# Minibinder mutations against a Peptoniphilaceae tRNA methyltransferase

The target was tRNA1(Val) (adenine(37)-N6)-methyltransferase from Peptoniphilaceae.

Target sequence: MRRDYIPKNGMVIYQQKGLFAFSMDSVLLGAYAKPRGRTLDLGCGSGYLALMAAADADAVVALDREPEAAELVRKSAAANGIENIEAVTADLRDAAVGRFDVVLTNPPFFKDGIRNKAAKITAAKHLDDDMRWFFHAGRLTVPGGTVYGIVDIARFQDVIEDMNEGGLQLAHIRPVYWRGGEEARRLLFAAKKGGGRHLRMDRPLYIYEGTEYTREVAAYYGR

Starting minibinder: MYTKEELEIIRKALKFFYGDFSEEEVLEILNDDDAFYELRFAIDHLGRHDKELAKKALKVIYKYR

In silico complex, binder last:
Amino acid sequence: MRRDYIPKNGMVIYQQKGLFAFSMDSVLLGAYAKPRGRTLDLGCGSGYLALMAAADADAVVALDREPEAAELVRKSAAANGIENIEAVTADLRDAAVGRFDVVLTNPPFFKDGIRNKAAKITAAKHLDDDMRWFFHAGRLTVPGGTVYGIVDIARFQDVIEDMNEGGLQLAHIRPVYWRGGEEARRLLFAAKKGGGRHLRMDRPLYIYEGTEYTREVAAYYGR
Amino acid sequence: MYTKEELEIIRKALKFFYGDFSEEEVLEILNDDDAFYELRFAIDHLGRHDKELAKKALKVIYKYR
Repeated sequence: MRRDYIPKNGMVIYQQKGLFAFSMDSVLLGAYAKPRGRTLDLGCGSGYLALMAAADADAVVALDREPEAAELVRKSAAANGIENIEAVTADLRDAAVGRFDVVLTNPPFFKDGIRNKAAKITAAKHLDDDMRWFFHAGRLTVPGGTVYGIVDIARFQDVIEDMNEGGLQLAHIRPVYWRGGEEARRLLFAAKKGGGRHLRMDRPLYIYEGTEYTREVAAYYGR
Repeated sequence: MYTKEELEIIRKALKFFYGDFSEEEVLEILNDDDAFYELRFAIDHLGRHDKELAKKALKVIYKYR
């Protein structure tokens, strides 16, 4: 277990040895989302989103299938003096945790990266483990509540189908680009439980200009 | 193309956050855009822990980009 910190606010975050505690995707989602009321960090991992949400939510539940995730979250919350985070080890498909005003989720199952290469996980194995993630995000959301997520654009058609089955309707999206002149790689989204069919798309988010963060992303990361 | 010294710099940077990688795995990471940009993010964070390694790693990853 390694102790690290969140650059934006200096909070302590613990991570499992050999795994990075948070990603650029987590930073972007944390800046995009608007936690309130009861907030769920669904598939919380090391708990970056839960830690960032704690100041704006009344209560945070950090849920992950892996018991090690709950231990990391509890240790991080204690180190920061945060008392409104509850870590829960459960399968999202049958978790008895109530329903939430806001659900935050950065599921690793829909993205490739260093972590997946280190674990030698393939896209086919990710699909076998993803049993209707956004359907269950919808099930866990109160009427009028909001799910905030970030996903690989390549998987977004499956995500739309899944969320619609869970009673979620997209309300807002923001495409994310590594650099100008390239295809979008990620999509930030907000989906409303029982929402209307009025979708808005925000201006592009560019992470890099040349080899440096854009001004916007530098502000989110805390540079 | 990359020297052994250059690949060892990247291997050390990856080890700080992720764990050990073979030289073949380092090359795979450098040649995959998602992994490359994940590494780029990690190198920036590394600069708060080991400024000199981060500077060297940044130079290496942009050698052919």

All structures and changes in binding described here were predictions, not measurements.

## The first loop and the ends of helix 3

The Y18L mutant was predicted to bind more weakly than the starting design, which remained the running best. Tyr18, in the loop after binder helix 1, lay against target Phe20 and Ile114. Leucine kept both partners, though it may have covered them less well than the ring. Elsewhere, binder His45 lost its contact with target Pro7 and its hydrogen bond to Tyr221.

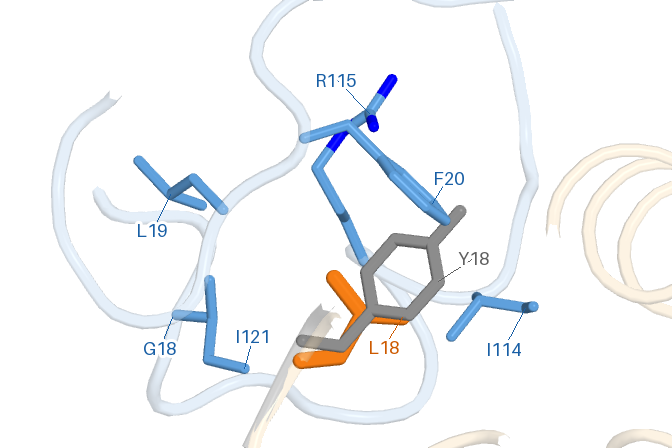
Y18L, with the old side chain in gray, the new one in orange, and target residues including Phe20 and Ile114 in blue. These views use one predicted model apiece and draw its polar contacts as dashes; only those that persist from model to model count as bonds in the text.

D34L lowered predicted affinity and was dropped. Asp34, early in binder helix 3, had formed salt bridges with target Arg185 and Arg186 while sitting near the like-charged Asp152. Leucine only rested against target Asp112. Losing the salt bridges probably cost more than relieving the repulsion gained.

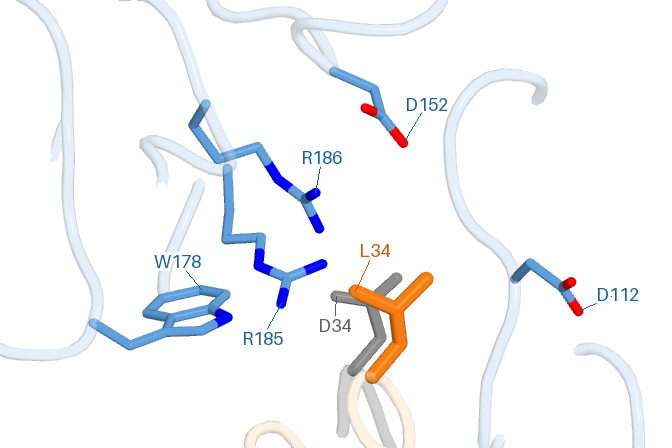
D34L beside target Asp112, Asp152, Arg185 and Arg186.

H49Y was predicted to strengthen binding and became the running best. At the far end of binder helix 3, histidine had hydrogen-bonded to target Asp4 and touched Tyr5. Tyrosine kept the hydrogen bond and lay against Asp4 itself, while binder Phe16 gained contact with target Arg2. The longer side chain may have fitted this target strand more closely.

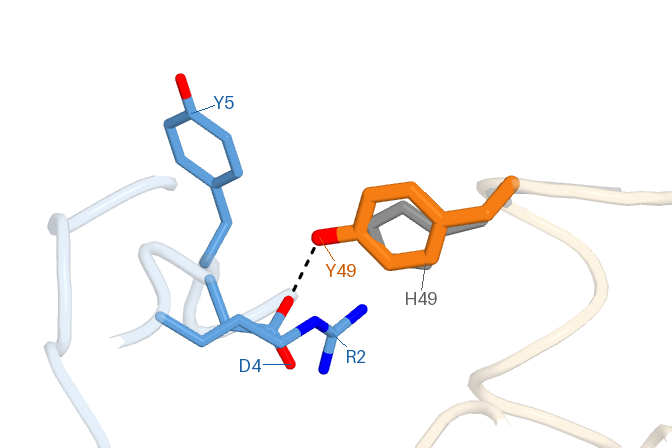
H49Y beside target Arg2, Asp4 and Tyr5.

On the H49Y background, Y18L decreased predicted affinity and was not kept. Leucine again reached target Phe20 and Ile114, but binder Phe41 lost touch with target Phe20 and Val27, and binder Phe16 with target Arg2. This suggested that the loop residue influenced packing beyond its own contacts.

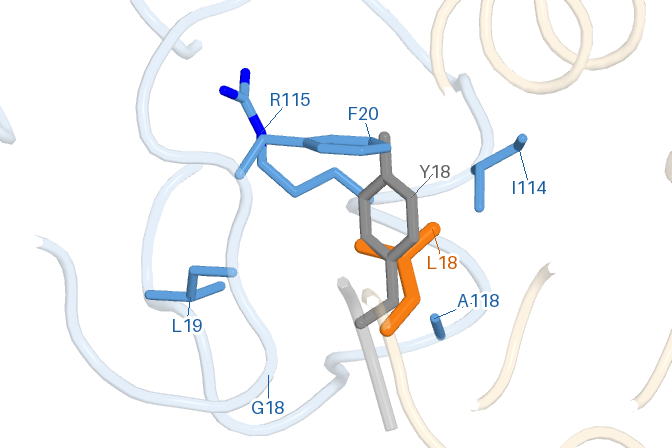
Y18L near target Phe20, Ile114 and Ala118.

## The middle of helix 3 and the surface around target Phe20

With R40H, predicted affinity rose, and the running best became R40H/H49Y. Arg40, in binder helix 3, had leaned on target Tyr208 and hydrogen-bonded to the backbone of Thr211. Histidine preserved both interactions and also packed against Thr211. A compact ring able to donate a hydrogen bond perhaps suited this target loop better than a long, flexible chain.

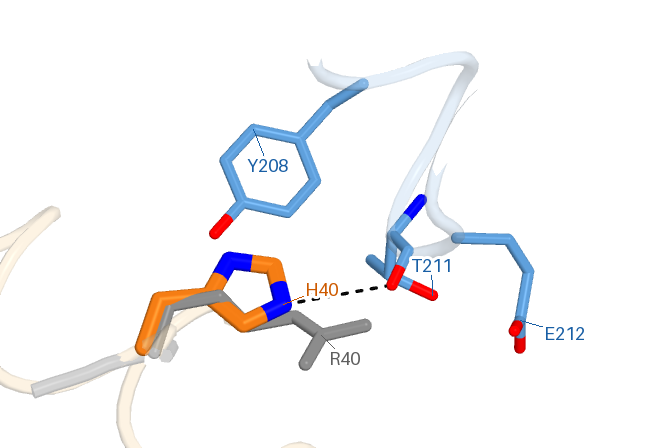
R40H beside target Tyr208, Thr211 and Glu212.

Added to R40H/H49Y, Y18L was predicted to weaken binding greatly and was discarded. Leucine retained target Phe20 and Ile114, added Leu19, and made a backbone hydrogen bond to Arg115. Binder Ala35 and Phe41 lost target Gly113 and Val27, respectively, but other contacts formed. This mixed picture did not explain so large a drop.

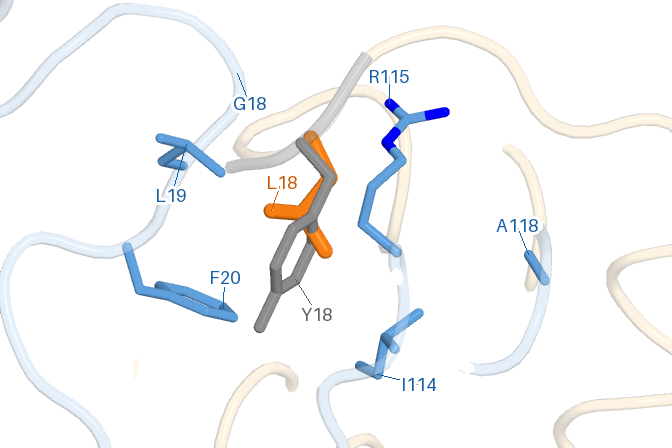
Y18L among target Leu19, Phe20, Ile114 and Arg115.

The F41T/D44V mutant was predicted to bind far more weakly and was set aside. Binder Phe41 had nestled among target Phe20, Phe22, Ser23, Met24, Val27 and Tyr221. Threonine kept only Phe20 and Tyr221, adding a hydrogen bond to Tyr213. One helical turn along, valine gave up binder Asp44's hydrogen bond to target Tyr213 and salt bridge with Arg223. Either the underfilled hydrophobic pocket or the lost polar pairings could have been responsible.

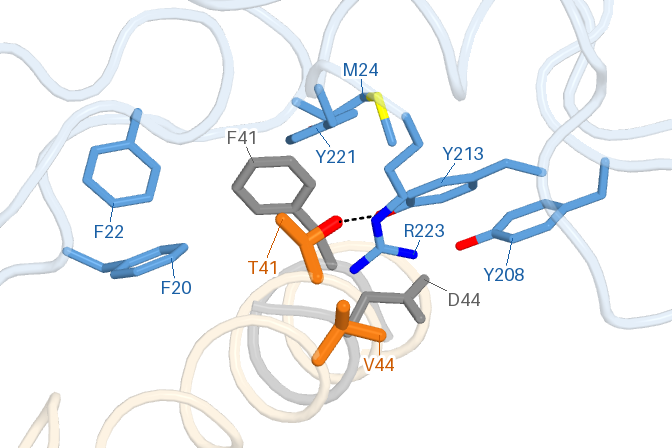
F41T/D44V with target Phe20, Phe22, Met24, Tyr213, Tyr221 and Arg223.

A42Y/H45N sent predicted affinity sharply down, leaving the running best unchanged. Tyrosine at binder position 42 touched target Phe20, as alanine had. Binder His45 had hydrogen-bonded to target Asp4 and Tyr221 and packed against Pro7, Phe20 and Phe22, whereas asparagine merely grazed Phe22. Losing a ring that served both polar and aromatic neighbours was a plausible cause, but neither mutation was tested alone.

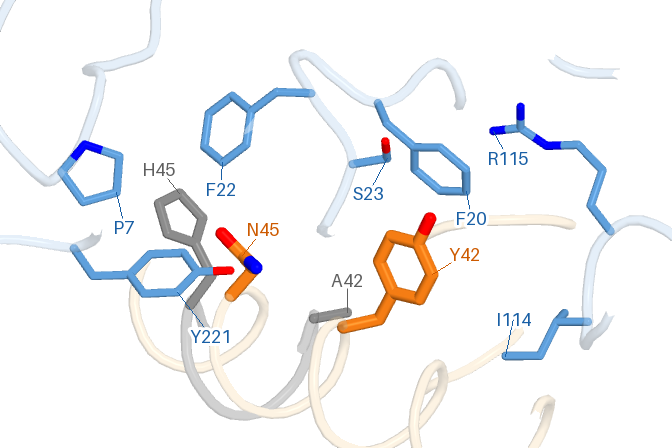
A42Y/H45N with target Pro7, Phe20, Phe22 and Tyr221.

F17V caused a large decrease in predicted affinity and was not kept. At this site in binder helix 1, both side chains contacted target Phe20, so the partner alone did not explain the result. Valine offers less surface than phenylalanine and, being β-branched, favors helices less; either property might have mattered.

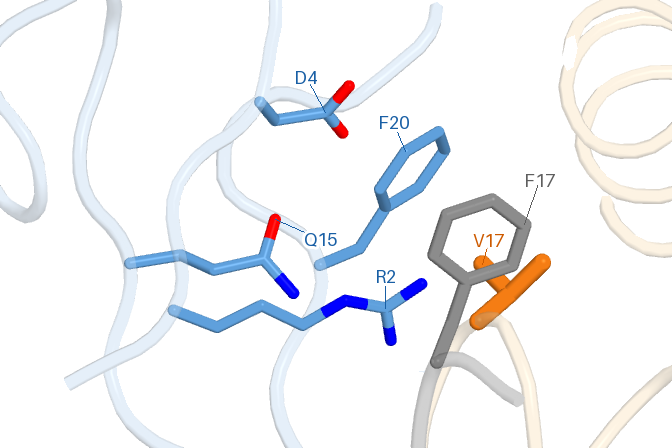
F17V near target Arg2, Asp4, Gln15 and Phe20.

## The flanks of the hydrophobic centre

D44E/Y49W was predicted to bind much more weakly and was dropped. Binder Glu44 kept the salt bridge with target Arg223, but lost the hydrogen bond to Tyr213 and approached the like-charged Glu212. Binder Trp49 still lay against target Asp4, without tyrosine's hydrogen bond. Binder His40 also parted from target Thr211. Both mutations preserved the general chemistry while losing a specific polar contact, and their effects could not be separated.

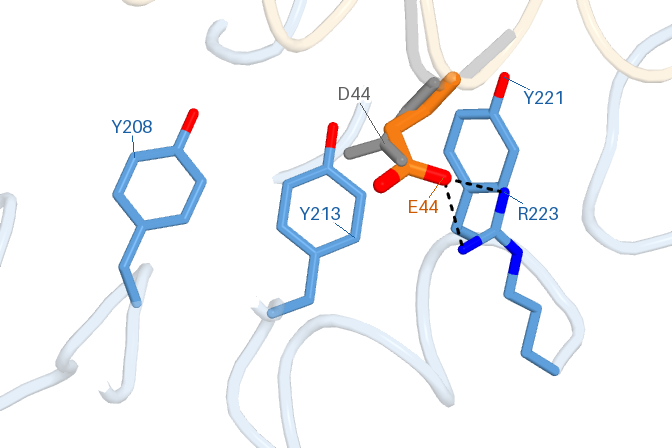
D44E beside target Tyr208, Tyr213, Tyr221 and Arg223.

Y37R left predicted affinity about the same, so binder helix 3 kept Tyr37. Tyrosine had contacted target Trp178 and Tyr208 and hydrogen-bonded to Arg179. Arginine retained the aromatic partners, reached target Met24 and formed a salt bridge with Asp25, but also came near Arg186. The new attraction may have been offset by that repulsion and the lost hydrogen bond.

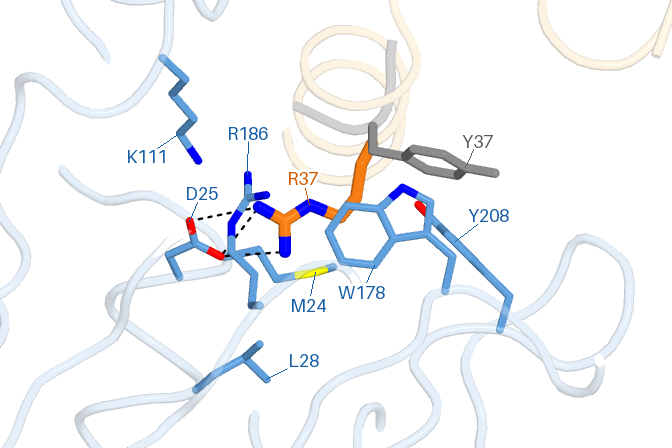
Y37R among target Met24, Asp25, Trp178, Arg186 and Tyr208.

With Y18I/L58S, predicted affinity fell steeply, and neither mutation was carried forward. Binder Ile18 touched target Phe20 and Ile114, as tyrosine had. Leu58, in binder helix 4, had only brushed target Thr211, and serine made no lasting contact. Binder Asp33 and Asp34 lost their salt bridges to target Arg185 and Arg186. A poorer loop fit or a less stable binder fold could have contributed.

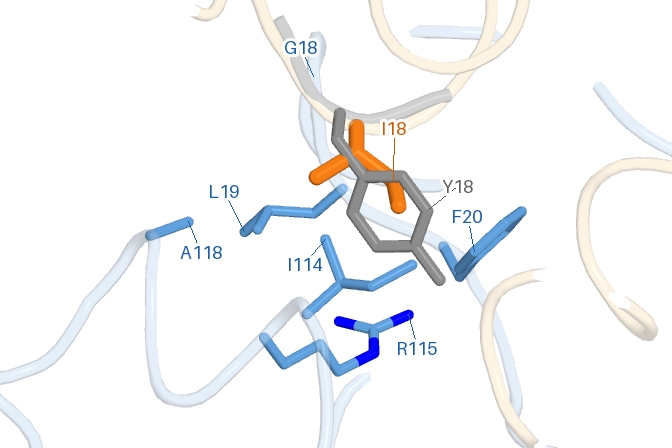
Y18I near target Phe20, Ile114 and Ala118.

Y49I was predicted to weaken binding, so tyrosine stayed. Isoleucine lost both the hydrogen bond and the packing with target Asp4, and scarcely reached Arg2. Together with the histidine and tryptophan variants, this suggested that the site suited a ring with a well-placed hydrogen-bond donor.

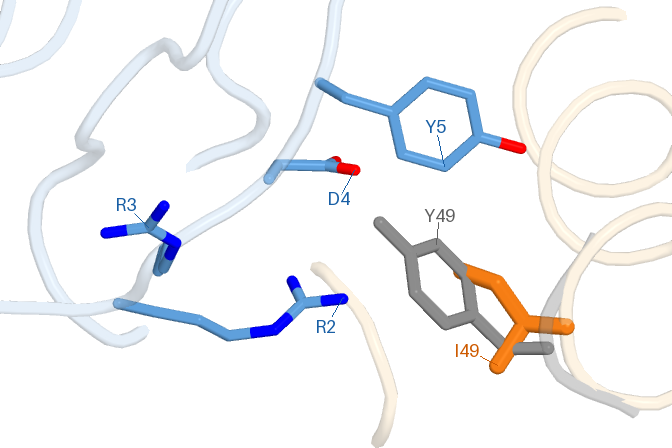
Y49I beside target Arg2, Arg3, Asp4 and Tyr5.

The E25D/D44Y mutant was predicted to bind more tightly, and both mutations joined R40H/H49Y in the running best. In binder helix 2, Glu25 had hardly met target Lys117, whereas aspartate formed a salt bridge with it. Binder Tyr44 traded aspartate's salt bridge with target Arg223 for a hydrogen bond, and spread across Tyr213, Tyr221 and Arg223. Some contacts were lost, including binder His40's hydrogen bond to target Thr211. The gain could have come from the aromatic packing, the new charge pair, or both.

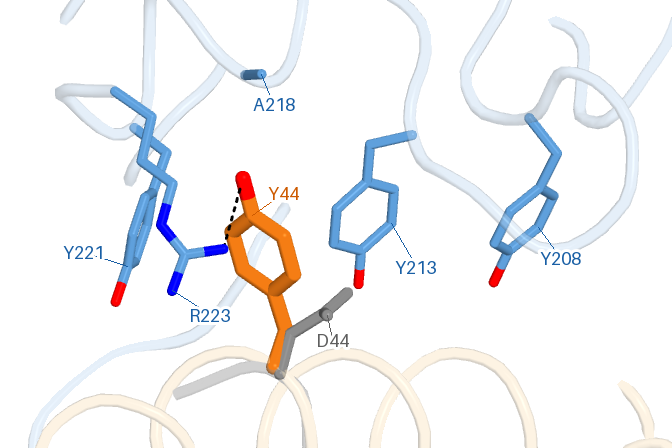
D44Y among target Tyr213, Tyr221 and Arg223.

## Helix 1, its loop and the polar contacts of helix 3

On this background, Y18L made little difference to predicted affinity and was not adopted. Leucine kept target Phe20 and Ile114 and exchanged Ala118 for Leu19. Binder Phe17 lost its backbone hydrogen bonds to the target, and binder Asp25 its salt bridge. The cost of leucine thus appeared to depend on the rest of the binder, though the contacts did not show why it was tolerated here.

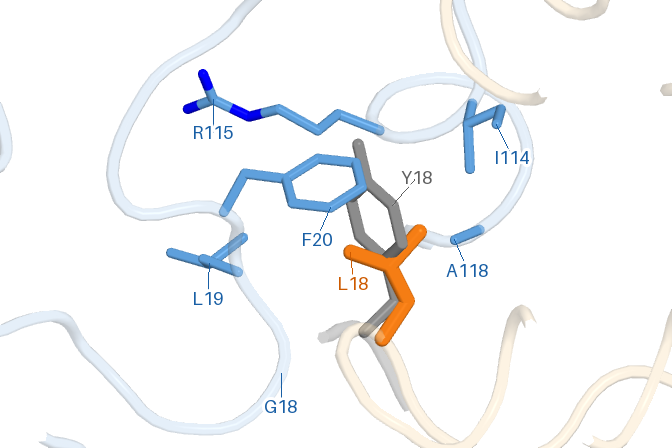
Y18L with target Leu19, Phe20, Ile114 and Ala118.

F17N/D25E was predicted to bind about as tightly as the running best, which stayed in place. Like phenylalanine, binder Asn17 lay against target Phe20 and made backbone hydrogen bonds to Gln15 and Phe20. Binder Glu25 touched target Lys117 without a salt bridge. A ring at position 17 therefore seemed dispensable in this setting, so valine's earlier penalty may have reflected its branching or the different background more than its size.

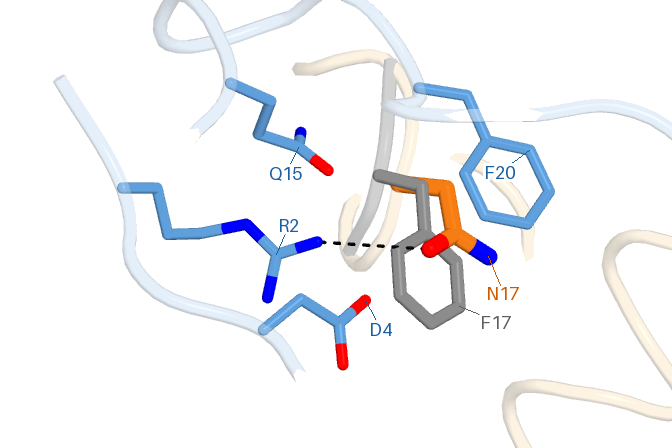
F17N near target Gln15 and Phe20.

With R48F, predicted affinity held roughly steady, and arginine was retained. Arg48, late in binder helix 3, had touched target Pro7 while lying near the like-charged Arg223. Phenylalanine removed that repulsion and rested on target Tyr5 instead, apparently an even trade.

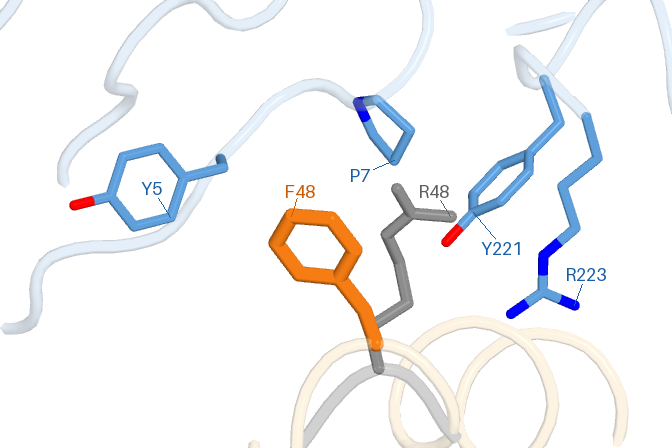
R48F beside target Tyr5, Pro7 and Arg223.

E38R/H45N greatly decreased predicted affinity and was discarded. The mutant could not be placed reliably on the target, so its contacts were unknown. Binder Glu38 had hydrogen-bonded to the backbone of target Ile114 and Arg115, presumably as an acceptor, a role that arginine's side chain cannot fill. The mutant also lacked the His45 ring that had linked target Asp4 and Tyr221. Either loss could have undermined the interface.

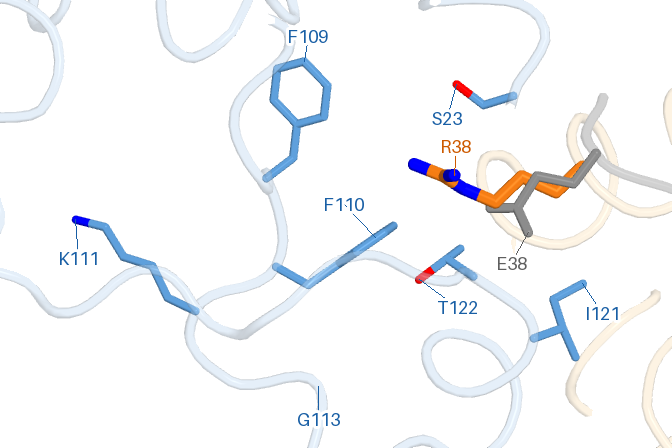
E38R with target Ser23, Phe110, Lys111 and Gly113.

## The whole interface

The best design overall was E25D/R40H/D44Y/H49Y. It was predicted to bind far more tightly than the starting design, and its interface was modelled with confidence.

Final minibinder: MYTKEELEIIRKALKFFYGDFSEEDVLEILNDDDAFYELHFAIYHLGRYDKELAKKALKVIYKYR

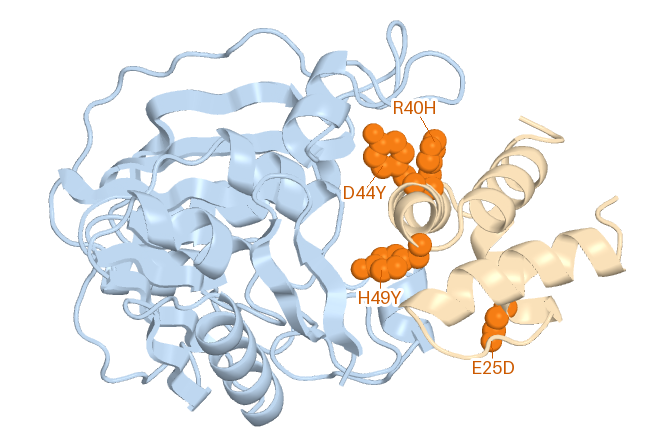
The final complex, with the target in pale blue, the binder in pale orange, and side chains that differ from the start as orange spheres.

The predictions favored an interface carried by binder helix 3. Phe41 filled the hydrophobic pocket around target Phe20, Phe22 and Met24, His45 bridged target Asp4 and Tyr221, and Glu38 held the target backbone at Ile114 and Arg115. Every mutant replacing one of these binder residues was predicted to bind much more weakly, although each carried a second mutation.

Around that centre, the predictions favored an acid at binder position 34 facing target Arg186, histidine at 40 against target Tyr208, and tyrosine at 49 to pack and hydrogen-bond with target Asp4. Tyrosine at 44 and aspartate at 25 were favored as a pair, meeting the target's Tyr213–Tyr221 surface and Lys117, respectively. Tyrosine was the safest choice at 18, where aliphatic replacements never raised predicted affinity. Y37R, R48F and F17N/D25E were tolerated without benefit.

The predictions argued against valine at binder position 17, leucine at 34 and isoleucine at 49. More broadly, they disfavored shrinking the central rings, or replacing side chains that made salt bridges or hydrogen bonds with aliphatic ones.